# Designing a nanobody against Paramecium programmed cell death protein 5

The target was programmed cell death protein 5 from Paramecium.

Target sequence: MDQLDQKQLEQLKQQQAQKEQMEEIKKSILTQILTPEAKQRLANIKLVKPEKAELIEVQLCQWAKQGKITNQLSEDELIKLLEAAEGQKKQETKVTFQRRKLSSDDDDDI

Starting nanobody, numbered sequentially rather than by an antibody scheme: QVKLEESGGGLVQAGRSLRLSCAASEHIFSSFLMGWFRQAPGKERESVAVILWTGRTLSYADSVKGRFTISRDNAKKTLYLQMNSLKPEDTAVYYCAAPTFGPSGGDSWGQGTQVTVSS

Predicted structure:
Amino acid sequence: MDQLDQKQLEQLKQQQAQKEQMEEIKKSILTQILTPEAKQRLANIKLVKPEKAELIEVQLCQWAKQGKITNQLSEDELIKLLEAAEGQKKQETKVTFQRRKLSSDDDDDI
Amino acid sequence: QVKLEESGGGLVQAGRSLRLSCAASEHIFSSFLMGWFRQAPGKERESVAVILWTGRTLSYADSVKGRFTISRDNAKKTLYLQMNSLKPEDTAVYYCAAPTFGPSGGDSWGQGTQVTVSS
Repeated sequence: MDQLDQKQLEQLKQQQAQKEQMEEIKKSILTQILTPEAKQRLANIKLVKPEKAELIEVQLCQWAKQGKITNQLSEDELIKLLEAAEGQKKQETKVTFQRRKLSSDDDDDI
Repeated sequence: QVKLEESGGGLVQAGRSLRLSCAASEHIFSSFLMGWFRQAPGKERESVAVILWTGRTLSYADSVKGRFTISRDNAKKTLYLQMNSLKPEDTAVYYCAAPTFGPSGGDSWGQGTQVTVSS
């Protein structure tokens, strides 16, 4: 019993170490493929919209691992990529808010 | 209908040149990036050259730098790969591709065109 608990604790520590190693690899890749200005822009976006930033980080790392990016992306190019991704989200989620000035008593039977 | 179609491959002697073309649908040609990839027999597919929608080249494989040039013609919706000073090591099937976003995302690929470089 106690040895089983110690094995589980060791596995958790090893999983945490692997996660930290993967984050460092991701940071290293992003530093290689983004200009300093682009990297700073992505970091700022991560503070405000972390889901959007993570999506872009994952995509960029995948492209880098595939050899598609060997020159650095500029800040303007990163902004364009972010706008392209945001445009797809806006199409899907811009919705039920301002559907009309009318009351809630509209025909909501769907 | 085919969304990406490569052409221009063939058998050529080392030191010679070929130009590959990729005709793409408007939707695919509007991608953030497009590229050329190749797969030699028994090897994994590798990136050869990648270009942004602006026409700025984002990458070349080290093995082709200085010899190959990627370009795009927006009016013809056509991606090009100019291959100069060909070597036997360049023998492969060459594919045009564009990435897609989304859950079913991956690259859109053409059927490929064979390039064979004889010594």

All structures and binding outcomes here were predicted by computer, and none was measured.

1. The substitution L58R, in CDR2 of the starting design, was predicted to diminish binding sharply. Leu58 had rested against the target's Ile69, Asn71 and Leu73, while its backbone hydrogen-bonded to the backbone of Thr70 and Asn71. The variant could not be placed reliably on the target. A charged side chain probably suited this partly hydrophobic patch poorly, and the starting design remained the incumbent, the best design so far.

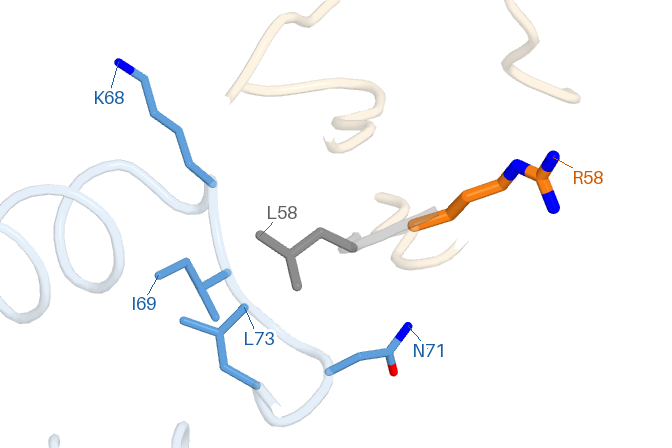
L58R near target Ile69, Asn71 and Leu73, with the old side chain gray, the new one orange and target residues blue. The close-ups each come from a single predicted structure, whose polar contacts are dashed; the text goes by what most predictions agree on, which may be fewer bonds.

2. Predicted binding fell steeply with S59R. The binder's Ser59 had hydrogen-bonded to the backbone of Gly67 and Lys68 in a target loop and had touched Thr70. Serine can reach backbone groups at close range, where a long arginine may not have fitted, although no dependable structure emerged to show this.

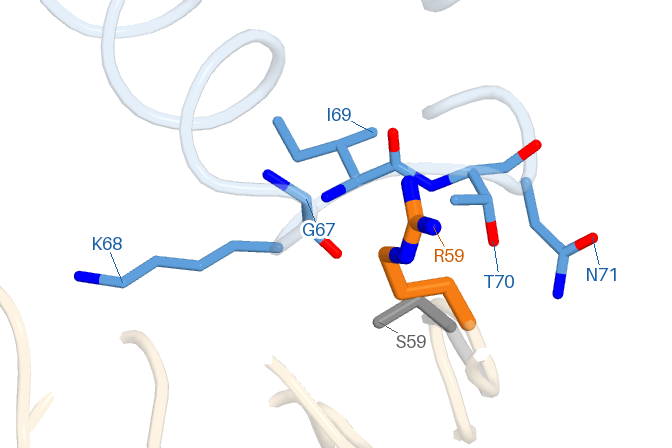
S59R beside the target loop from Gly67 to Asn71.

3. S59D, at the same position, was predicted to diminish binding greatly. Aspartate is much shorter than arginine, yet its placement was also uncertain. Unlike serine, it carries a charge and cannot donate a side-chain hydrogen bond, so it may have been a poor partner for the backbone carbonyls of the target loop.

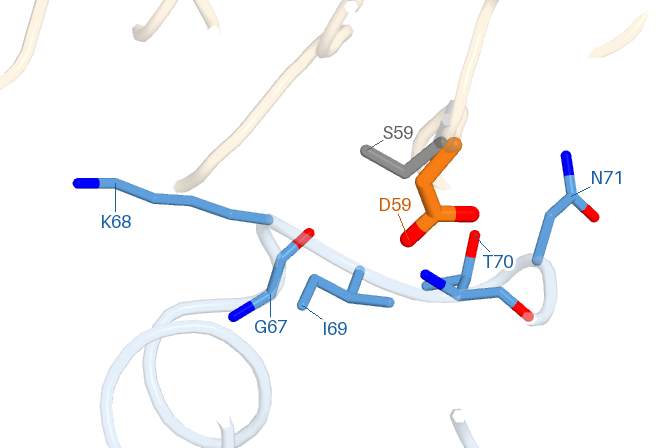
S59D with target Gly67, Lys68 and Thr70.

4. In CDR1, F32M brought a large drop in predicted binding. Phe32 had lain against the target's Trp63 and Leu81, and no clear binding mode was found without it. Methionine is also hydrophobic, which suggested that the flat, rigid shape of the ring mattered too.

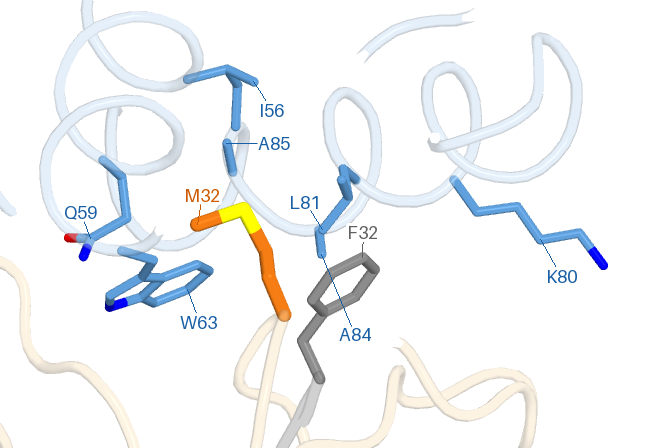
F32M with target Trp63, Lys80 and Leu81.

5. R56F was predicted to diminish binding severely. Arg56, in CDR2, had formed a salt bridge with the target's Glu77 and a hydrogen bond to the backbone of Gln72. Phenylalanine's side chain can make neither, a plausible reason for the loss, though the variant's own contacts were unresolved.

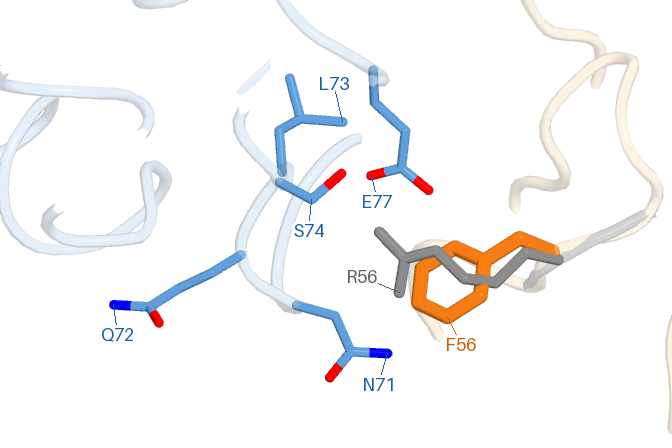
R56F near target Gln72, Leu73 and Glu77.

6. This step paired S59T with F101W and was predicted to diminish binding. Threonine kept the hydroxyl of Ser59 but added a methyl group beside the target loop. Tryptophan enlarged the CDR3 ring that had met the target's Gln59, Trp63 and Leu81. Either could have caused crowding, but the modelled complex was unreliable and the two effects could not be separated.

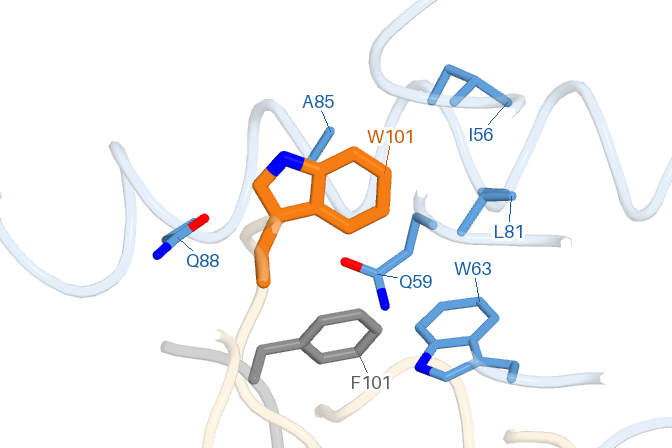
F101W among target Gln59, Trp63 and Leu81.

7. T57P, in CDR2, was predicted to boost binding, and the variant became the incumbent. Pro57 kept the backbone hydrogen bond that Thr57 had made to the target's Asn71. Farther away, the binder's Gly102 gained a backbone hydrogen bond to target Gln59, and Phe101 lost contact with target Trp63. The unchanged local contact did not explain the gain. Proline restricts the backbone and may have steadied CDR2 in a suitable shape.

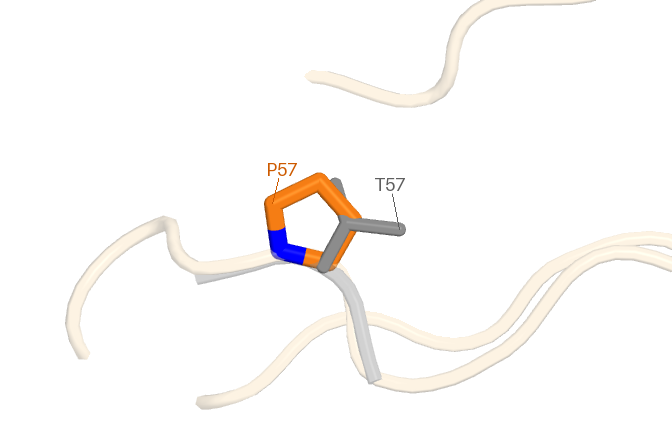
T57P, with no target residue close enough to be drawn.

8. Made together on the new incumbent, L33F and S59G greatly diminished predicted binding. Leu33 had touched the target's Trp63, while Ser59 had hydrogen-bonded to the target loop and nestled against Lys68, Ile69 and Thr70. The variant had no trustworthy placement. Added bulk at position 33 or the missing hydroxyl at 59 could have been responsible, and neither substitution was kept.

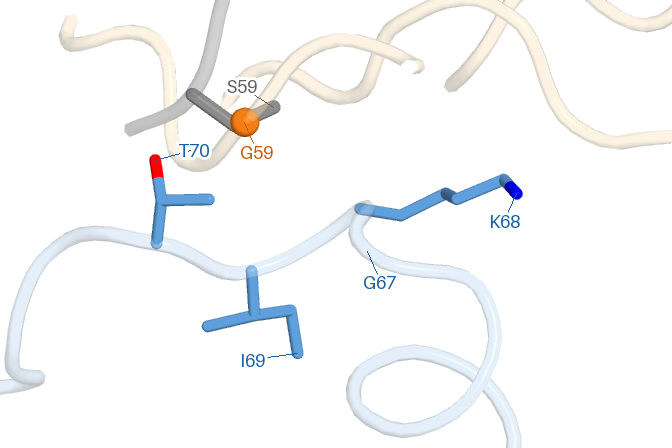
S59G beside target Gly67, Lys68, Ile69 and Thr70.

9. F101L was predicted to diminish binding. In the incumbent, Phe101 lay against the target's Leu55, Ile56, Gln59 and Ala85. Leucine kept Ala85 but otherwise shifted to Trp63, Leu81 and Ala84. Both surroundings were reasonable for a hydrophobic side chain, so the contacts alone did not account for the decline.

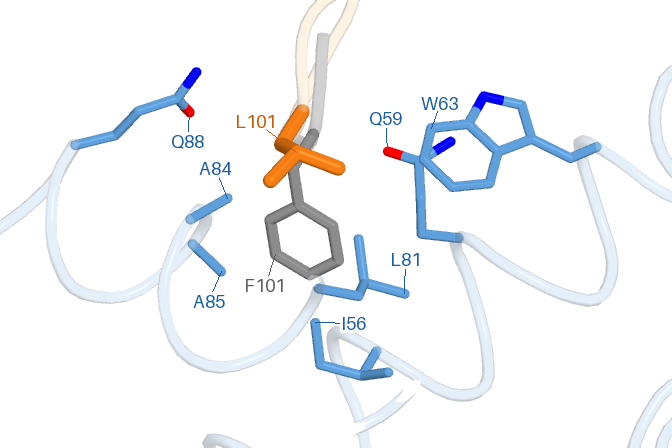
F101L amid target Ile56, Gln59, Trp63, Leu81 and Ala85.

10. T100S with F101V boosted predicted binding, and both were carried forward. Thr100 had only grazed the target's Gln59, Trp63 and Gln88, and serine likewise just brushed the first two. Val101 left the ring's contacts with target Leu55, Ile56 and Gln59 and settled against Trp63, Leu81 and Ala85. Elsewhere, Pro57 lost its hydrogen bond to target Asn71. Leucine had reached much the same patch in step 9 without benefit, so valine's compact, branched shape, the serine or their combination may have made the difference.

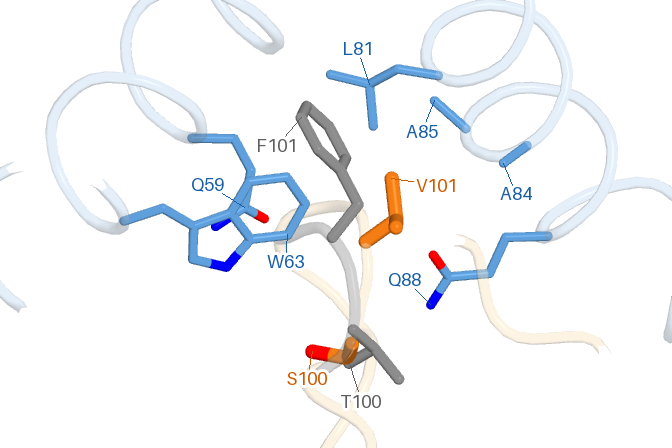
T100S and F101V with target Gln59, Trp63, Leu81 and Ala85.

11. Combining F32Y and W53S was predicted to diminish binding drastically. The incumbent's Phe32 sat among the target's Trp63, Glu77, Lys80 and Leu81, and its Trp53 also leaned on Glu77 and Lys80. One substitution added a hydroxyl and the other removed a large ring from the same region. No convincing complex resulted, and this step alone could not assign the blame.

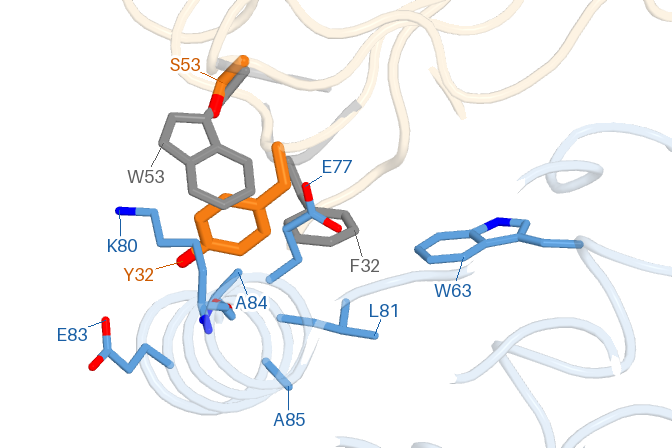
F32Y and W53S near target Trp63, Glu77, Lys80 and Leu81.

12. F32Y by itself caused a large fall in predicted binding, so it was sufficient to account for the previous result. Tyrosine differs from phenylalanine by only a hydroxyl. Its position was not established, but the site by the target's Trp63 and Leu81 may have offered that group too little room or no hydrogen-bond partner.

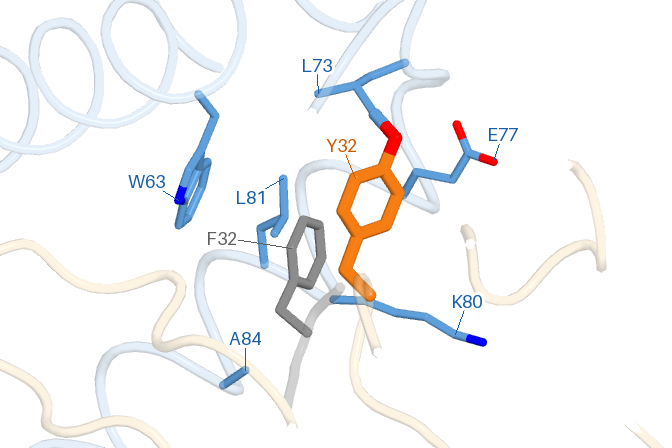
F32Y with target Trp63, Leu73, Glu77 and Leu81.

13. G102L, in CDR3, was predicted to boost binding and joined the incumbent. Glycine had offered only a backbone hydrogen bond to the target's Gln59. Leucine preserved it and added packing against Ala85, Gln88 and Lys89 on a target helix. Glutamine and lysine have polar tips, but their carbon stems can support a hydrophobic neighbour. The binder's Ser100 also gained hydrogen bonds to target Gln59 and Gln88, and Pro57 recovered its bond to target Asn71. The benefit probably reflected both the added packing and these adjustments.

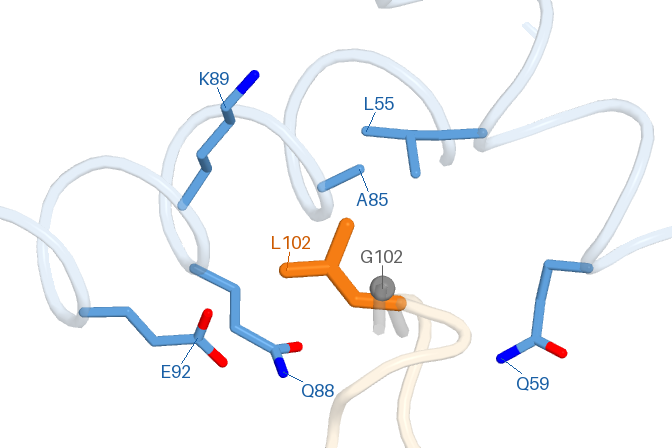
G102L beside target Gln59, Ala85, Gln88 and Lys89.

14. With L58P and L102M, predicted binding diminished sharply. Leu58 had supplied both packing and backbone pairing along the target loop around Thr70 and Asn71, while Leu102 had covered target Ala85, Gln88 and Lys89. Proline lacks a backbone amide hydrogen and could have broken that pairing, making it the likelier culprit. Methionine was a milder change, but neither was tested alone and the variant's geometry stayed uncertain.

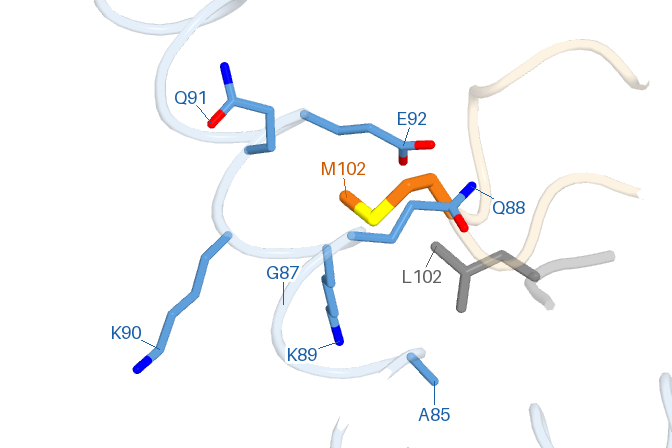
L102M near target Ala85, Gln88 and Lys89.

15. P99R was predicted to diminish binding heavily. Pro99, in CDR3, had rested on the target's Lys68. No reliable arrangement was found for arginine, which may have brought a repelling positive charge near that lysine while also removing proline's restraint on the loop.

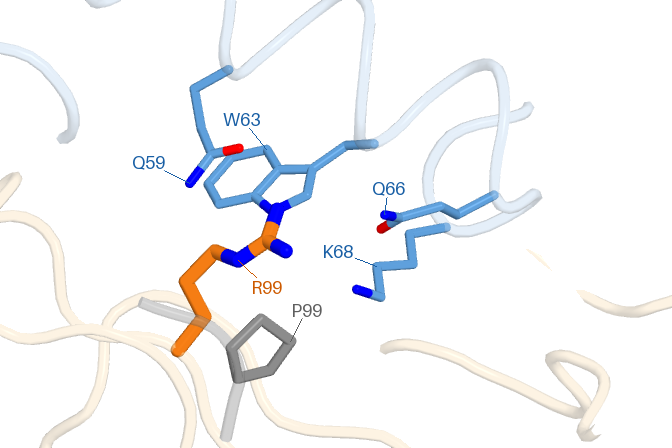
P99R with target Trp63, Gln66 and Lys68.

16. A large loss of predicted binding followed D107L. The binder's Asp107 made only glancing contact with target Lys68 in the incumbent, although the two had formed a salt bridge in the starting design. So light a contact did not explain the loss, and the variant gave no clear structure. Longer-range attraction or support for the shape of CDR3 may have been involved.

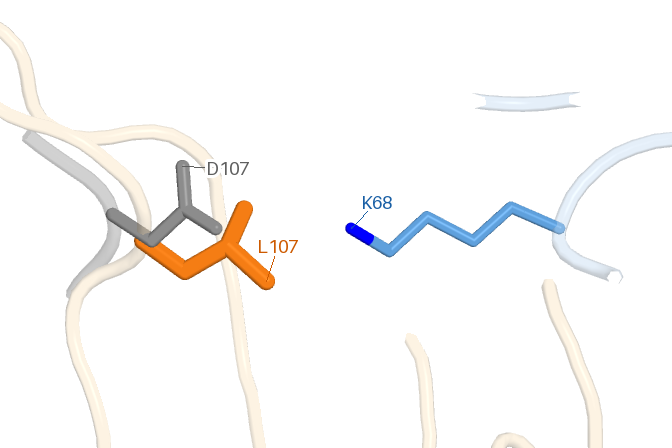
D107L beside target Lys68.

17. F32M, now made on the current incumbent, was again predicted to diminish binding greatly. Whereas Phe32 had touched the target's Trp63, Glu77, Lys80 and Leu81, methionine retained only Leu81. This supported the inference from step 4: the ring spanned two target helices in a way that a slender, flexible chain did not.

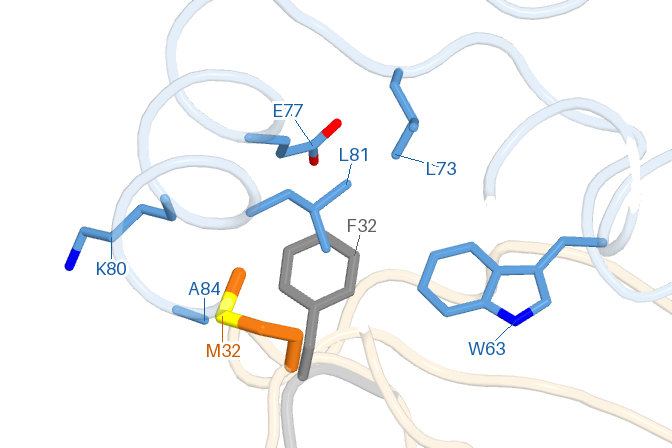
F32M among target Trp63, Glu77, Lys80 and Leu81.

18. L102I left predicted binding about the same, and the incumbent kept leucine. Isoleucine preserved the backbone hydrogen bond to the target's Gln59 and the packing against Ala85 and Gln88, while exchanging Lys89 for Leu55. The site appeared to accept either branching pattern.

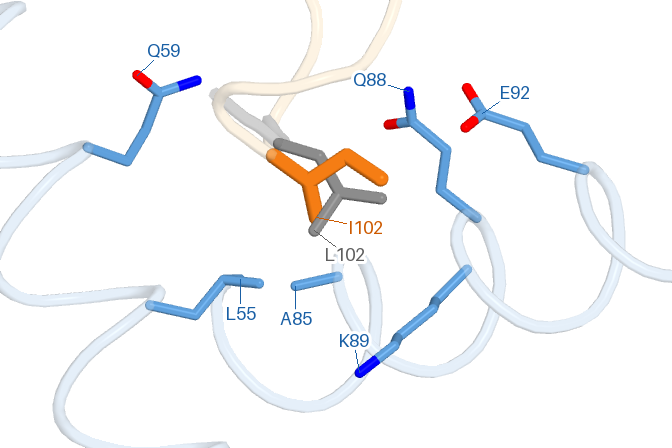
L102I with target Leu55, Gln59, Ala85, Gln88 and Lys89.

19. W53S alone made little difference to predicted binding and was not adopted. Trp53 had leaned on the target's Glu77 and Lys80, whereas serine found no lasting contact, and Pro57 lost its hydrogen bond to target Asn71. These interactions were apparently dispensable here, a reminder that a large side chain at an interface need not contribute much.

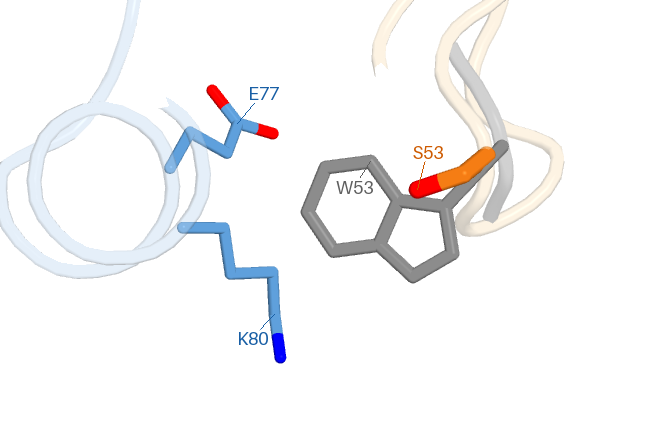
W53S near target Glu77 and Lys80.

The best design overall was the incumbent from step 13, which carried T57P, T100S, F101V and G102L. It was predicted to bind far better than the starting nanobody, and its interface was modelled with confidence.

Final sequence: QVKLEESGGGLVQAGRSLRLSCAASEHIFSSFLMGWFRQAPGKERESVAVILWTGRPLSYADSVKGRFTISRDNAKKTLYLQMNSLKPEDTAVYYCAAPSVLPSGGDSWGQGTQVTVSS

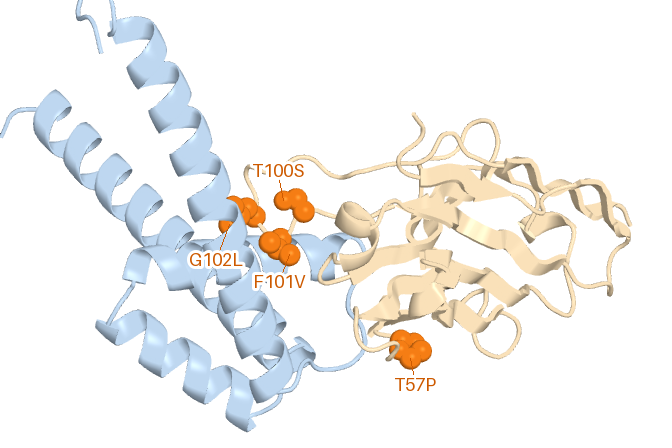
The final complex, with the target pale blue, the binder pale orange and the side chains that differ from the start as orange spheres.

Along the target loop from Gly67 to Leu73, the predictions favored a closely fitted CDR2. The binder's Leu58 supplied hydrophobic packing and backbone pairing, Ser59 offered a small hydroxyl to the target backbone, and Arg56 reached target Glu77. Proline was preferred to threonine at binder position 57. Between the target's Trp63 and Leu81, binder position 32 did best with phenylalanine, and the binder's Pro99 and Asp107 were worth keeping near target Lys68.

Against the target helices, the predictions favored Ser100 and Val101 as a pair in CDR3, followed by leucine or isoleucine at 102 to cover target Ala85 and Gln88 while the backbone bonded to Gln59. The binder's Trp53 appeared replaceable. The predictions disfavored methionine or tyrosine at binder position 32, phenylalanine at 56, arginine at 58 or 99, either charge at 59, and leucine at 101 or 107.